# Side-chain replacements in a minibinder for a carboxymuconolactone decarboxylase-like protein

The target is a carboxymuconolactone decarboxylase-like domain-containing protein. Its binding site is mostly helical, with a few loop residues, and mixes methionines and aromatic rings with polar and charged side chains.

Target sequence: MENKRLNMYKAAPELYKAMMSLENALQQTSLTPIEKELIKIRASQINGCAFCLNMHTRDARKIGETEQRIYLLNAWHEAGDLYSESEKAILRLTEEITLISKGGVSAETYQHAEKVLGVSKLAEVIMAAVVINGWNRIAISTELPID

The binder has 85 residues and meets the site with two helices and the loop between them.

Starting design: SPGLSVEERLELLEEQLHERMVRAAQPIIAELDRAYDALVEIDEEDPNADEAWRQFIAFASDVGKRIAHLRREADRKHAEAVAAQ

Folding the sequences together gives this model.
Amino acid sequence: MENKRLNMYKAAPELYKAMMSLENALQQTSLTPIEKELIKIRASQINGCAFCLNMHTRDARKIGETEQRIYLLNAWHEAGDLYSESEKAILRLTEEITLISKGGVSAETYQHAEKVLGVSKLAEVIMAAVVINGWNRIAISTELPID
Amino acid sequence: SPGLSVEERLELLEEQLHERMVRAAQPIIAELDRAYDALVEIDEEDPNADEAWRQFIAFASDVGKRIAHLRREADRKHAEAVAAQ
Repeated sequence: MENKRLNMYKAAPELYKAMMSLENALQQTSLTPIEKELIKIRASQINGCAFCLNMHTRDARKIGETEQRIYLLNAWHEAGDLYSESEKAILRLTEEITLISKGGVSAETYQHAEKVLGVSKLAEVIMAAVVINGWNRIAISTELPID
Repeated sequence: SPGLSVEERLELLEEQLHERMVRAAQPIIAELDRAYDALVEIDEEDPNADEAWRQFIAFASDVGKRIAHLRREADRKHAEAVAAQ
């Protein structure tokens, strides 16, 4: 017998729908599809969410992301110009938000992201990171299987 | 004269394009909501429940891409108007 945990959309359908509403709102932001997938993959790598990694690496490939950029994303700090300055600001901010208990978001990371992205896009990145961390926690807590 | 500056007219256009985008997204979101309601009605023990959920997740991803496209088109139109000044 499989050791199954609850199915969130059955156990709390209204709360799950509210999470979907946040996701729909994020689709209406200025973040590009590539930027959204980078945030989702990087947070999912840090949190160890296999379900989310499987989904978002697949989605990233469908929109033209390369295997090299996906494979090296966990080492983006050492990847030179493989990621743009805008993408690096997004990734650093995403990492610190995901690892929030390790000291929050540093002034250096916040100020750099604000300078590179502007206030509006900075807010969108923060919220995208929050939402994917929420999805990661749901998937991990309920042990969602890949495929 | 109480006319709007170029900047004020471009800001109003941006608001108009944003509202049109939000309005265009509503029927797409309604499709997703209906699909979600149907998914919730499927008995967990139904042998098709896992496949229905996988199909729903794929559909939700498609909905997201369709909405994102609407936003990118709104941004493109605004950028064209700015460049025309």

All structures and binding effects here are model predictions, not experimental findings. Each candidate makes replacements in the template, the best binder so far, and is compared with it. The starting design is the first template.

## 1. Phe56Tyr and Ser61Asp

On binder helix 2, Phe56 rests against target Met20 and Ser61 hydrogen-bonds to target Asp59. Once both replacements are made, the binder is predicted to grip far more loosely than the template.

Tyr56 still meets target Met20, but binder Leu32 and Tyr36 lose it. Asp61 puts a negative charge beside target Asp59. That repulsion is a likely cause, though the two replacements are not separated. The template stays.

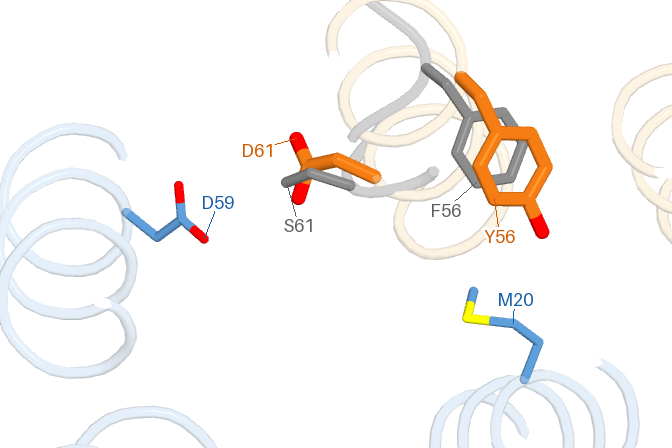
Phe56Tyr and Ser61Asp with target Met20 and Asp59; old side chains are gray, new ones orange and target residues blue. Dashes in these pictures mark polar contacts in a single prediction; the text goes by what most predictions agree on, which may be fewer bonds.

## 2. Val22Leu and Arg71Gln

Val22, on binder helix 1, grazes target Gln28. Arg71, on helix 2, lies along target Gln28, Thr29 and Ser30 and hydrogen-bonds to the Gln28 backbone. This variant's predicted binding falls far short of the template's.

No reliable bound arrangement emerges, so contacts cannot explain the loss. Neither replacement is kept.

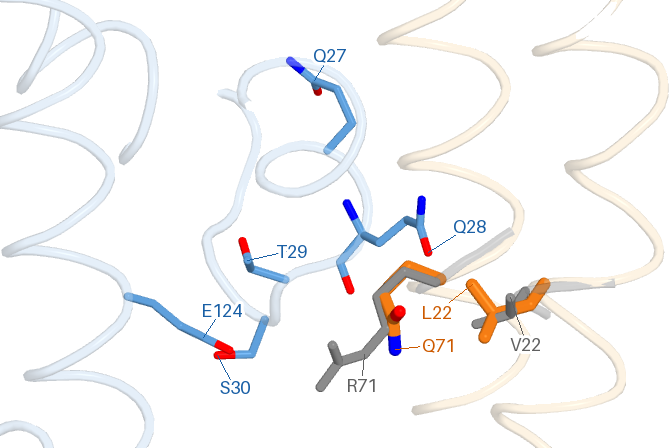
Arg71Gln and Val22Leu overlaid on the template's pose, near target Gln28, Thr29 and Ser30.

## 3. Tyr36Phe and Lys65Val

Tyr36, on binder helix 1, sits among target Tyr9, Tyr16, Lys17 and Met20 and hydrogen-bonds to the target's Pro13 backbone. Lys65, on helix 2, brushes target Lys62 and Ile63. Applied to the template, the pair is predicted to favor binding.

Phe36 keeps the same neighbors and trades the hydrogen bond for packing against target Pro13. Val65 settles onto target Lys62 and Ile63. Both patches may prefer nonpolar partners, but the credit cannot be divided. This becomes the template.

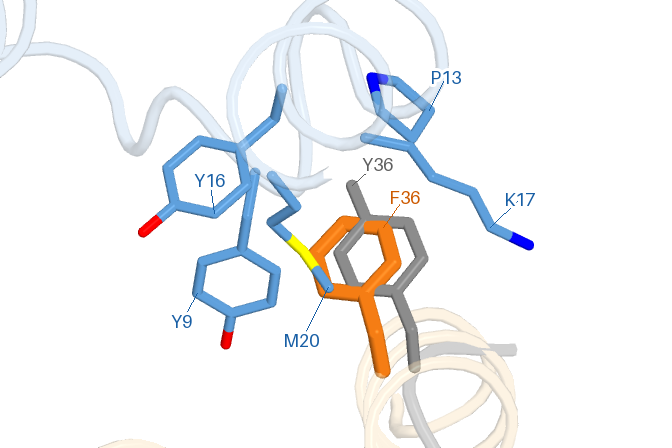
Tyr36Phe among target Tyr9, Pro13, Tyr16, Lys17 and Met20.

## 4. Asp33Met and Arg71Gln

Asp33, on binder helix 1, touches target Lys17. Binder Arg71 now meets target Pro33 and hydrogen-bonds to the target backbone from Thr29 to Leu31. Prediction for these two replacements: stronger binding.

Met33 spans target Lys17 and Met20, plausibly extending the nonpolar patch. Gln71 hydrogen-bonds to the target's Leu31 backbone and Lys36 while still touching its Pro33. Arg71Gln also appears in candidate 2, so either its effect depends on context or the accompanying replacements matter more. Both replacements enter the template.

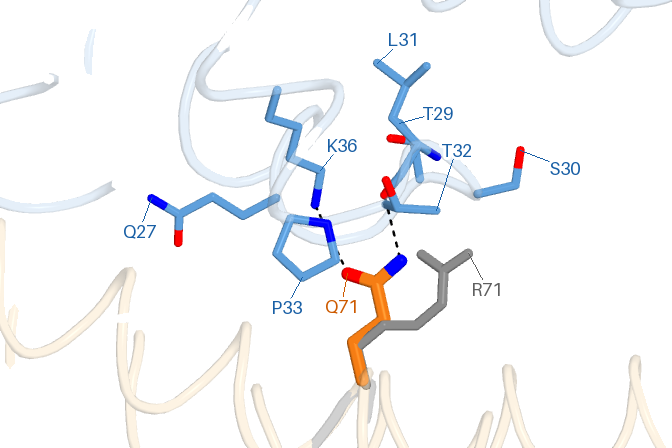
Arg71Gln beside target Thr29, Ser30, Leu31, Pro33 and Lys36.

## 5. Leu32Ile and Phe36Arg

Both positions on binder helix 1 contact target Met20, and Phe36 also meets target Tyr9, Tyr16 and Lys17. Put simply, the pair is expected to make the binder stick far less tightly.

The model cannot place this candidate with confidence. A positive charge in a largely nonpolar pocket beside target Lys17 is a plausible cause, although Ile32 may contribute. The template is unchanged.

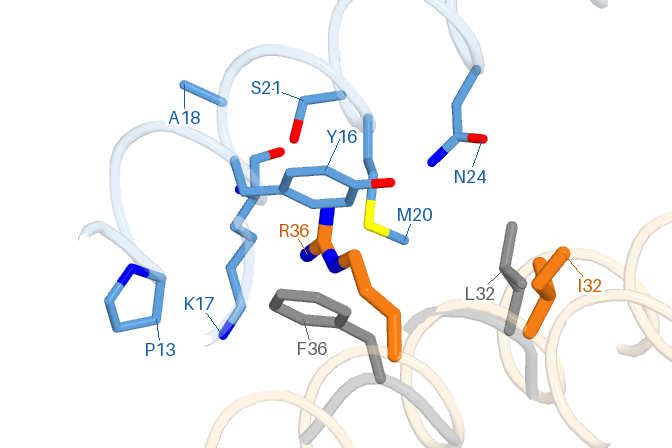
Phe36Arg and Leu32Ile overlaid on the template's pose, near target Tyr16, Lys17 and Met20.

## 6. Met33Asp and Trp53Val

Binder Met33 covers target Lys17 and Met20, while Trp53, on helix 2, contacts target Tyr9, Phe51 and Leu144. In predicted binding, this variant underperforms the template.

Asp33 loses target Met20, and Val53 reaches only target Tyr9. Reduced nonpolar contact at either or both positions probably explains the decline. Neither is carried forward.

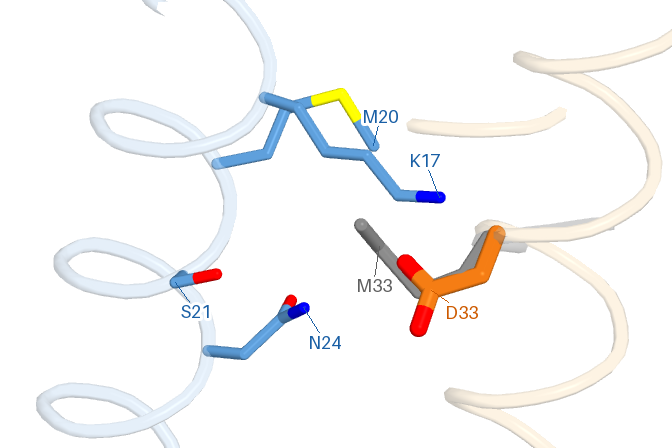
Met33Asp with target Lys17, Met20, Ser21 and Asn24.

## 7. Ile57Val and Val65Glu

On binder helix 2, Ile57 lies against target Phe51 and Met55, and Val65 against target Lys62 and Ile63. Applied to the template, the pair is roughly binding-neutral in the model.

Val57 loses target Met55 and Glu65 loses target Ile63, while binder Ser61 gains a hydrogen bond to target Lys62. That bond, or an acid near the lysine, may offset the lost packing. The template stays.

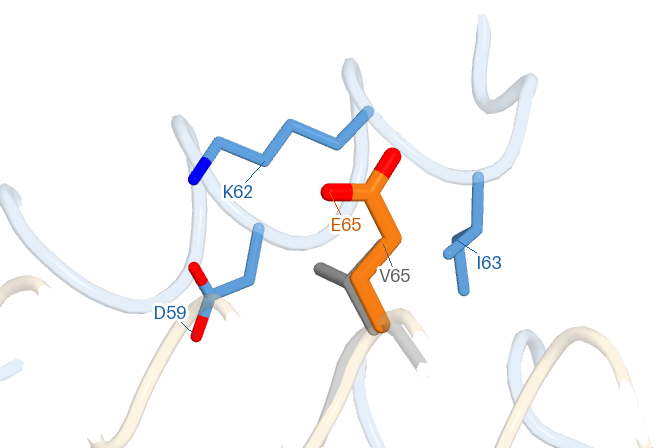
Val65Glu with target Asp59, Lys62 and Ile63.

## 8. Gly64Arg and Arg72Gln

On binder helix 2, Gly64 scarcely reaches target Gln27, and Arg72 hydrogen-bonds to the backbone of target Ile63. Computed effect of the pair: binding strengthens.

Arg64 lies against target Gln27 and Met55 and forms a salt bridge with target Asp59, gains that may outweigh the like charge of target Lys40 nearby. Arginine also generally suits a helix better than glycine. Gln72 keeps the backbone bond and adds contact with target Pro33, so either replacement could help. Both join the template.

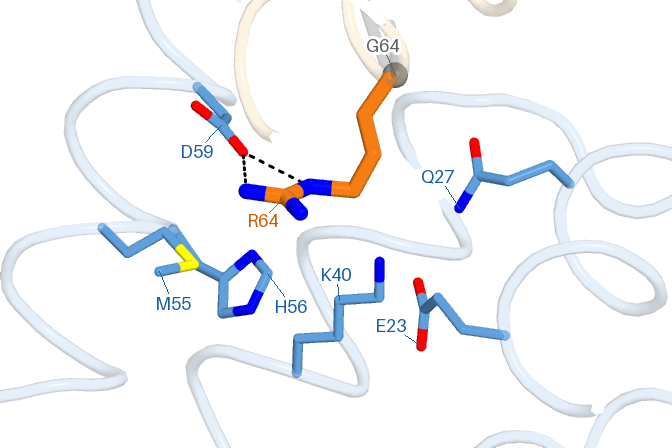
Gly64Arg among target Gln27, Lys40, Met55 and Asp59.

## 9. Val22Leu and Phe36Tyr

Binder Val22 now rests on target Gln28, and Phe36 fills the pocket of target Tyr9, Tyr16, Lys17 and Met20. With both replaced, the binder is predicted to grip about as tightly as the template.

Leu22 keeps its contact, and Tyr36 regains the bond to the target's Pro13 backbone. Either ring seems acceptable, which cautions against crediting Phe36 alone for candidate 3. Leu22 is tolerated here, leaving candidate 2 unexplained. The template stands.

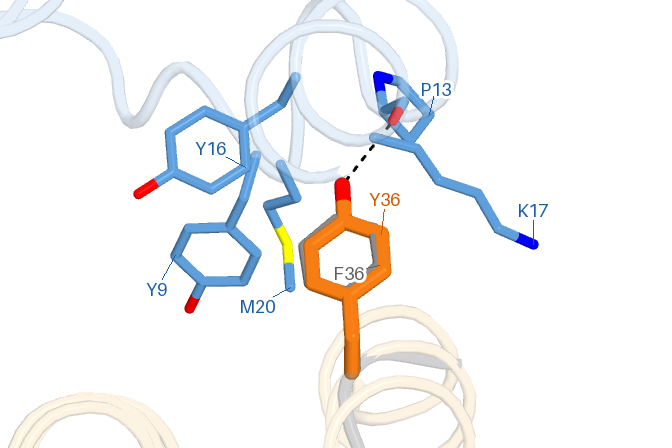
Phe36Tyr among target Tyr9, Pro13, Tyr16, Lys17 and Met20.

## 10. Trp53Phe and Asp75Ile

On binder helix 2, Trp53 now touches target Tyr9 and Leu144, and Asp75 skims target Thr32. The variant's modelled binding roughly parallels the template's.

Phe53 holds both partners, suggesting that a single ring suffices. Ile75 settles against target Thr32 without evident net benefit. Neither is adopted.

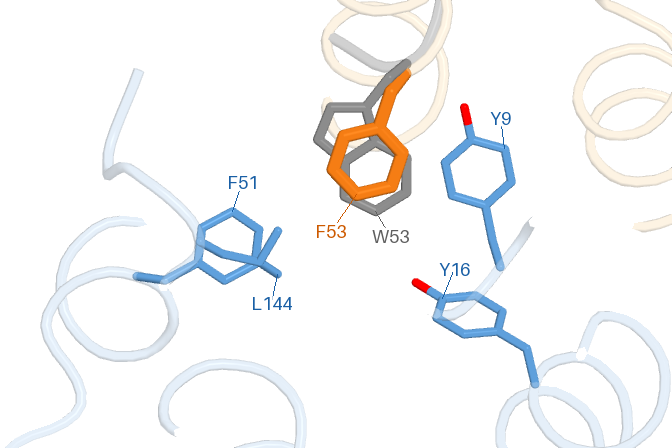
Trp53Phe with target Tyr9, Tyr16, Phe51 and Leu144.

## 11. Met33Asp and Phe36Ile

Binder Met33 and Phe36, a helical turn apart, share target Lys17 and Met20, and the ring also reaches target Tyr9 and Tyr16. Put simply, the pair makes the binder stick less tightly in the prediction.

Asp33 only grazes target Asn24, and Ile36 loses both target tyrosines. Thinner coverage of this patch is the likely cost. As in candidate 6, Met33Asp is not tested alone. The template stays.

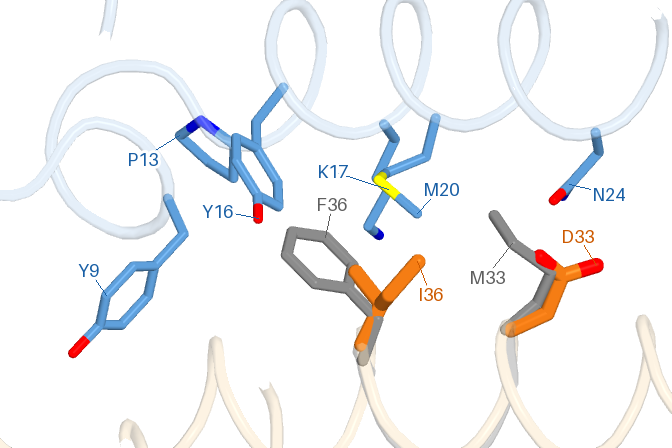
Phe36Ile and Met33Asp with target Tyr9, Tyr16, Lys17, Met20 and Asn24.

## 12. Phe56Tyr and Val65Ile

Binder Phe56 contacts target Met20, and binder Val65 now touches target Asp59, Lys62 and Ile63. Applied to the template, these replacements are predicted to be about neutral.

Tyr56 keeps only a faint contact with target Met20, while Ile65 retains target Lys62 and Ile63. Tolerance of Tyr56 points toward Ser61Asp as the problem in candidate 1, although the templates differ. Neither replacement is kept.

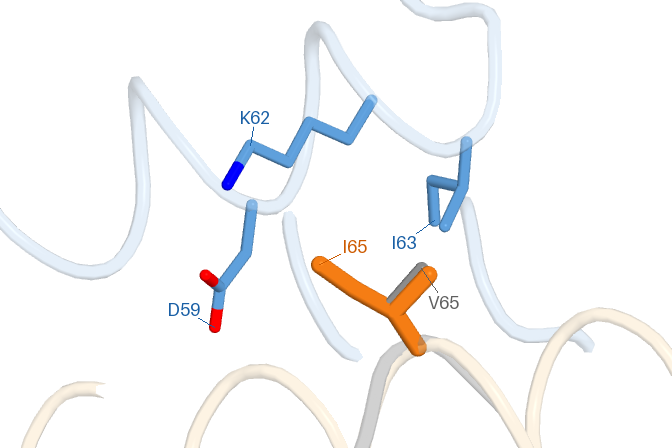
Val65Ile with target Asp59, Lys62 and Ile63.

## 13. Trp53Phe and Ala60Arg

Binder Trp53 meets target Tyr9 and Leu144. Ala60, further along helix 2, has no consistent target partner. Modelled result for the pair: binding stays essentially as it is.

Phe53 preserves its contacts. Arg60 hydrogen-bonds to target Tyr16, forms a salt bridge with target Glu23 and touches target Trp135. The cost of stripping water from these groups may cancel the gains. The template is unchanged.

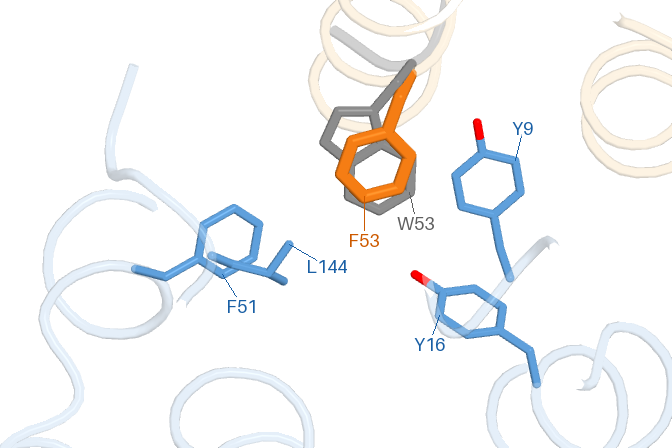
Trp53Phe beside target Tyr9, Tyr16, Phe51 and Leu144.

## 14. Met21Phe and Trp53Phe

Met21, on binder helix 1, brushes target Gln27 and Gln28, while Trp53 rests on target Tyr9 and Leu144. In short, the binder is expected to stick much as before.

Phe21 lies against target Gln28, a polar side chain that probably offers a ring little reward. Phe53 again keeps both partners. The template stands.

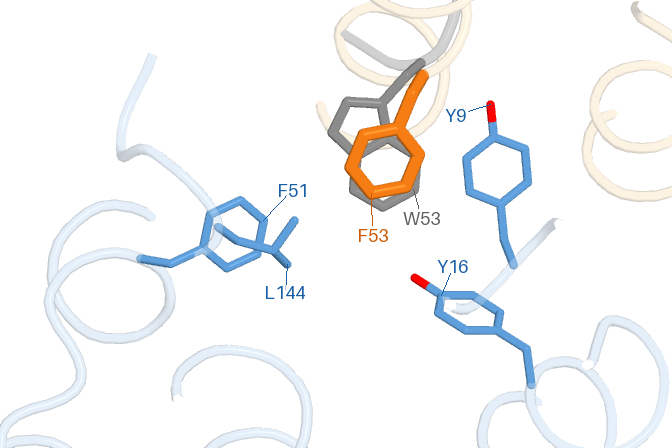
Trp53Phe near target Tyr9, Tyr16, Phe51 and Leu144.

## 15. Leu32Val and Ile42Val

Binder Leu32 touches target Met20, and Ile42, in the binder's loop, hydrogen-bonds through its backbone to target Lys10. Once both become valine, the predicted grip is about as tight as the template's.

Val32 nearly loses target Met20, apparently at little cost. Val42 keeps the bond, which needs no particular side chain. Neither is carried forward.

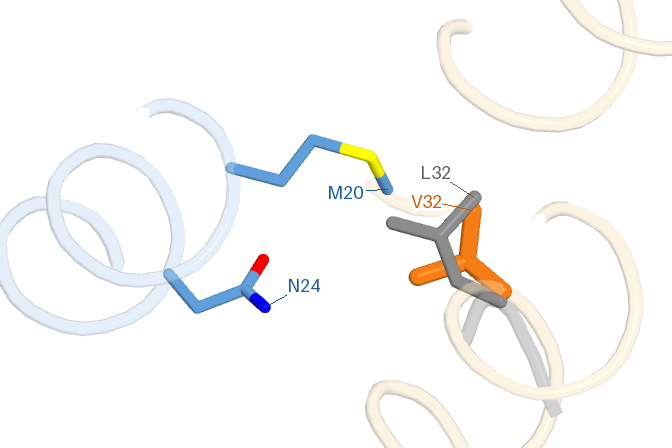
Leu32Val with target Met20 and Asn24.

## 16. Glu44Trp and Arg54Asn

Glu44, in the binder's loop, lies against target Lys10, and Arg54, on helix 2, against target Asp147. The variant's computed binding is on a par with the template's.

Trp44 still meets target Lys10, while Asn54 hardly reaches target Asp147. These positions appear permissive, unless opposite effects cancel. The template stays.

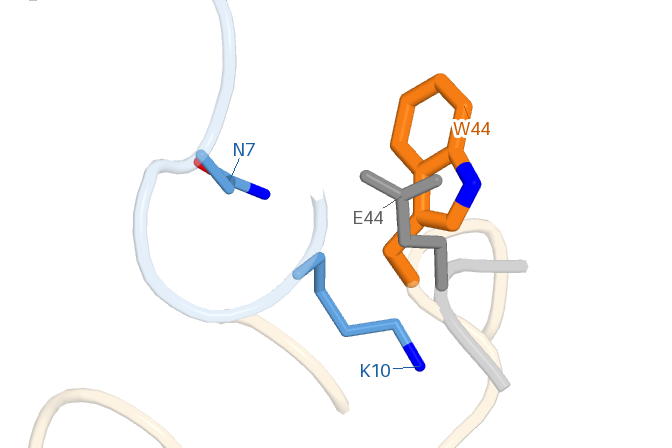
Glu44Trp with target Asn7 and Lys10.

## 17. Ala49Ile and Val65Lys

On binder helix 2, Ala49 lightly touches target Tyr9, and Val65 sits against target Asp59, Lys62 and Ile63. Applied to the template, the pair is predicted to strongly disfavor binding.

No dependable pose results. Ile49 may crowd target Tyr9, and Lys65 may repel target Lys62 or binder Arg64. The starting design docks with Lys65, however, so lysine alone is an incomplete explanation. Neither replacement is kept.

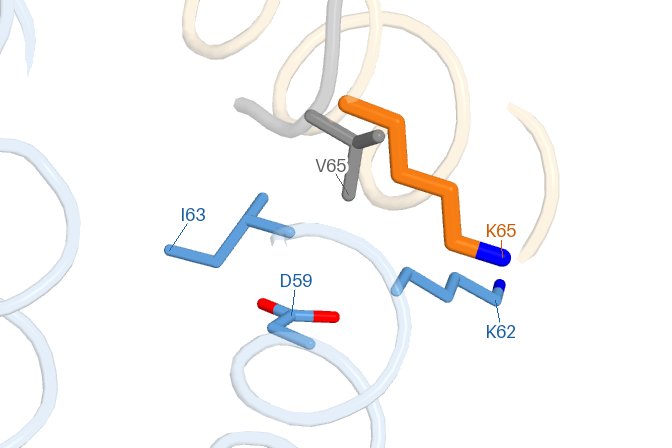
Val65Lys overlaid on the template's pose, near target Asp59, Lys62 and Ile63.

## The resulting design

Candidate 8 is the best overall, with predicted binding far better than the start's and a confidently modelled interface. It carries Asp33Met, Tyr36Phe, Gly64Arg, Lys65Val, Arg71Gln and Arg72Gln.

Final sequence: SPGLSVEERLELLEEQLHERMVRAAQPIIAELMRAFDALVEIDEEDPNADEAWRQFIAFASDVRVRIAHLQQEADRKHAEAVAAQ

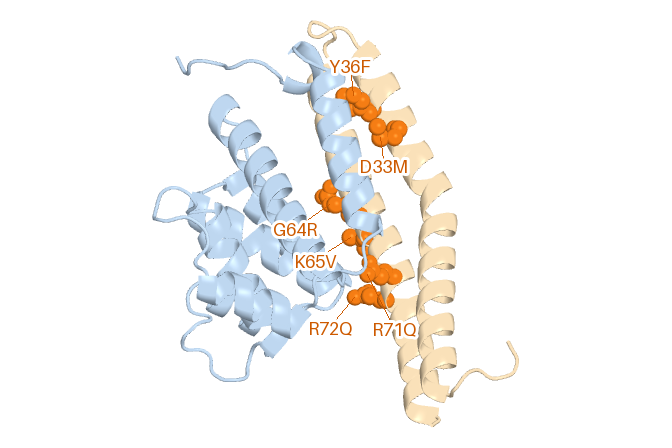
The whole final complex, with the target pale blue, the binder pale orange and side chains that differ from the start as orange spheres.

## What this target wants from a binder

Because replacements come in pairs, preferences at single positions are inferences. The predictions favor nonpolar cover over target Tyr9, Tyr16, Lys17, Met20 and Leu144. In the binder, that means methionine at 33, phenylalanine or tyrosine at 36, and tryptophan or phenylalanine at 53.

Further along binder helix 2, they favor Ser61 and Arg64 as polar partners for target Asp59, and valine at 65, where isoleucine and glutamate are also tolerated. Glutamines at binder positions 71 and 72 supply hydrogen bonds to the target backbone and contact with target Pro33. The alternatives tried at binder positions 21, 42, 44, 54, 57, 60 and 75 bring no clear predicted change.

The predictions disfavor candidates with aspartate at binder position 33 and a ring removed from 36 or 53. They count most heavily against those that put like charges together, as with binder Asp61 near target Asp59 and possibly binder Arg36 or Lys65 near target lysines. Extra bulk at binder position 49, and Leu22 combined with Gln71, also warrant caution.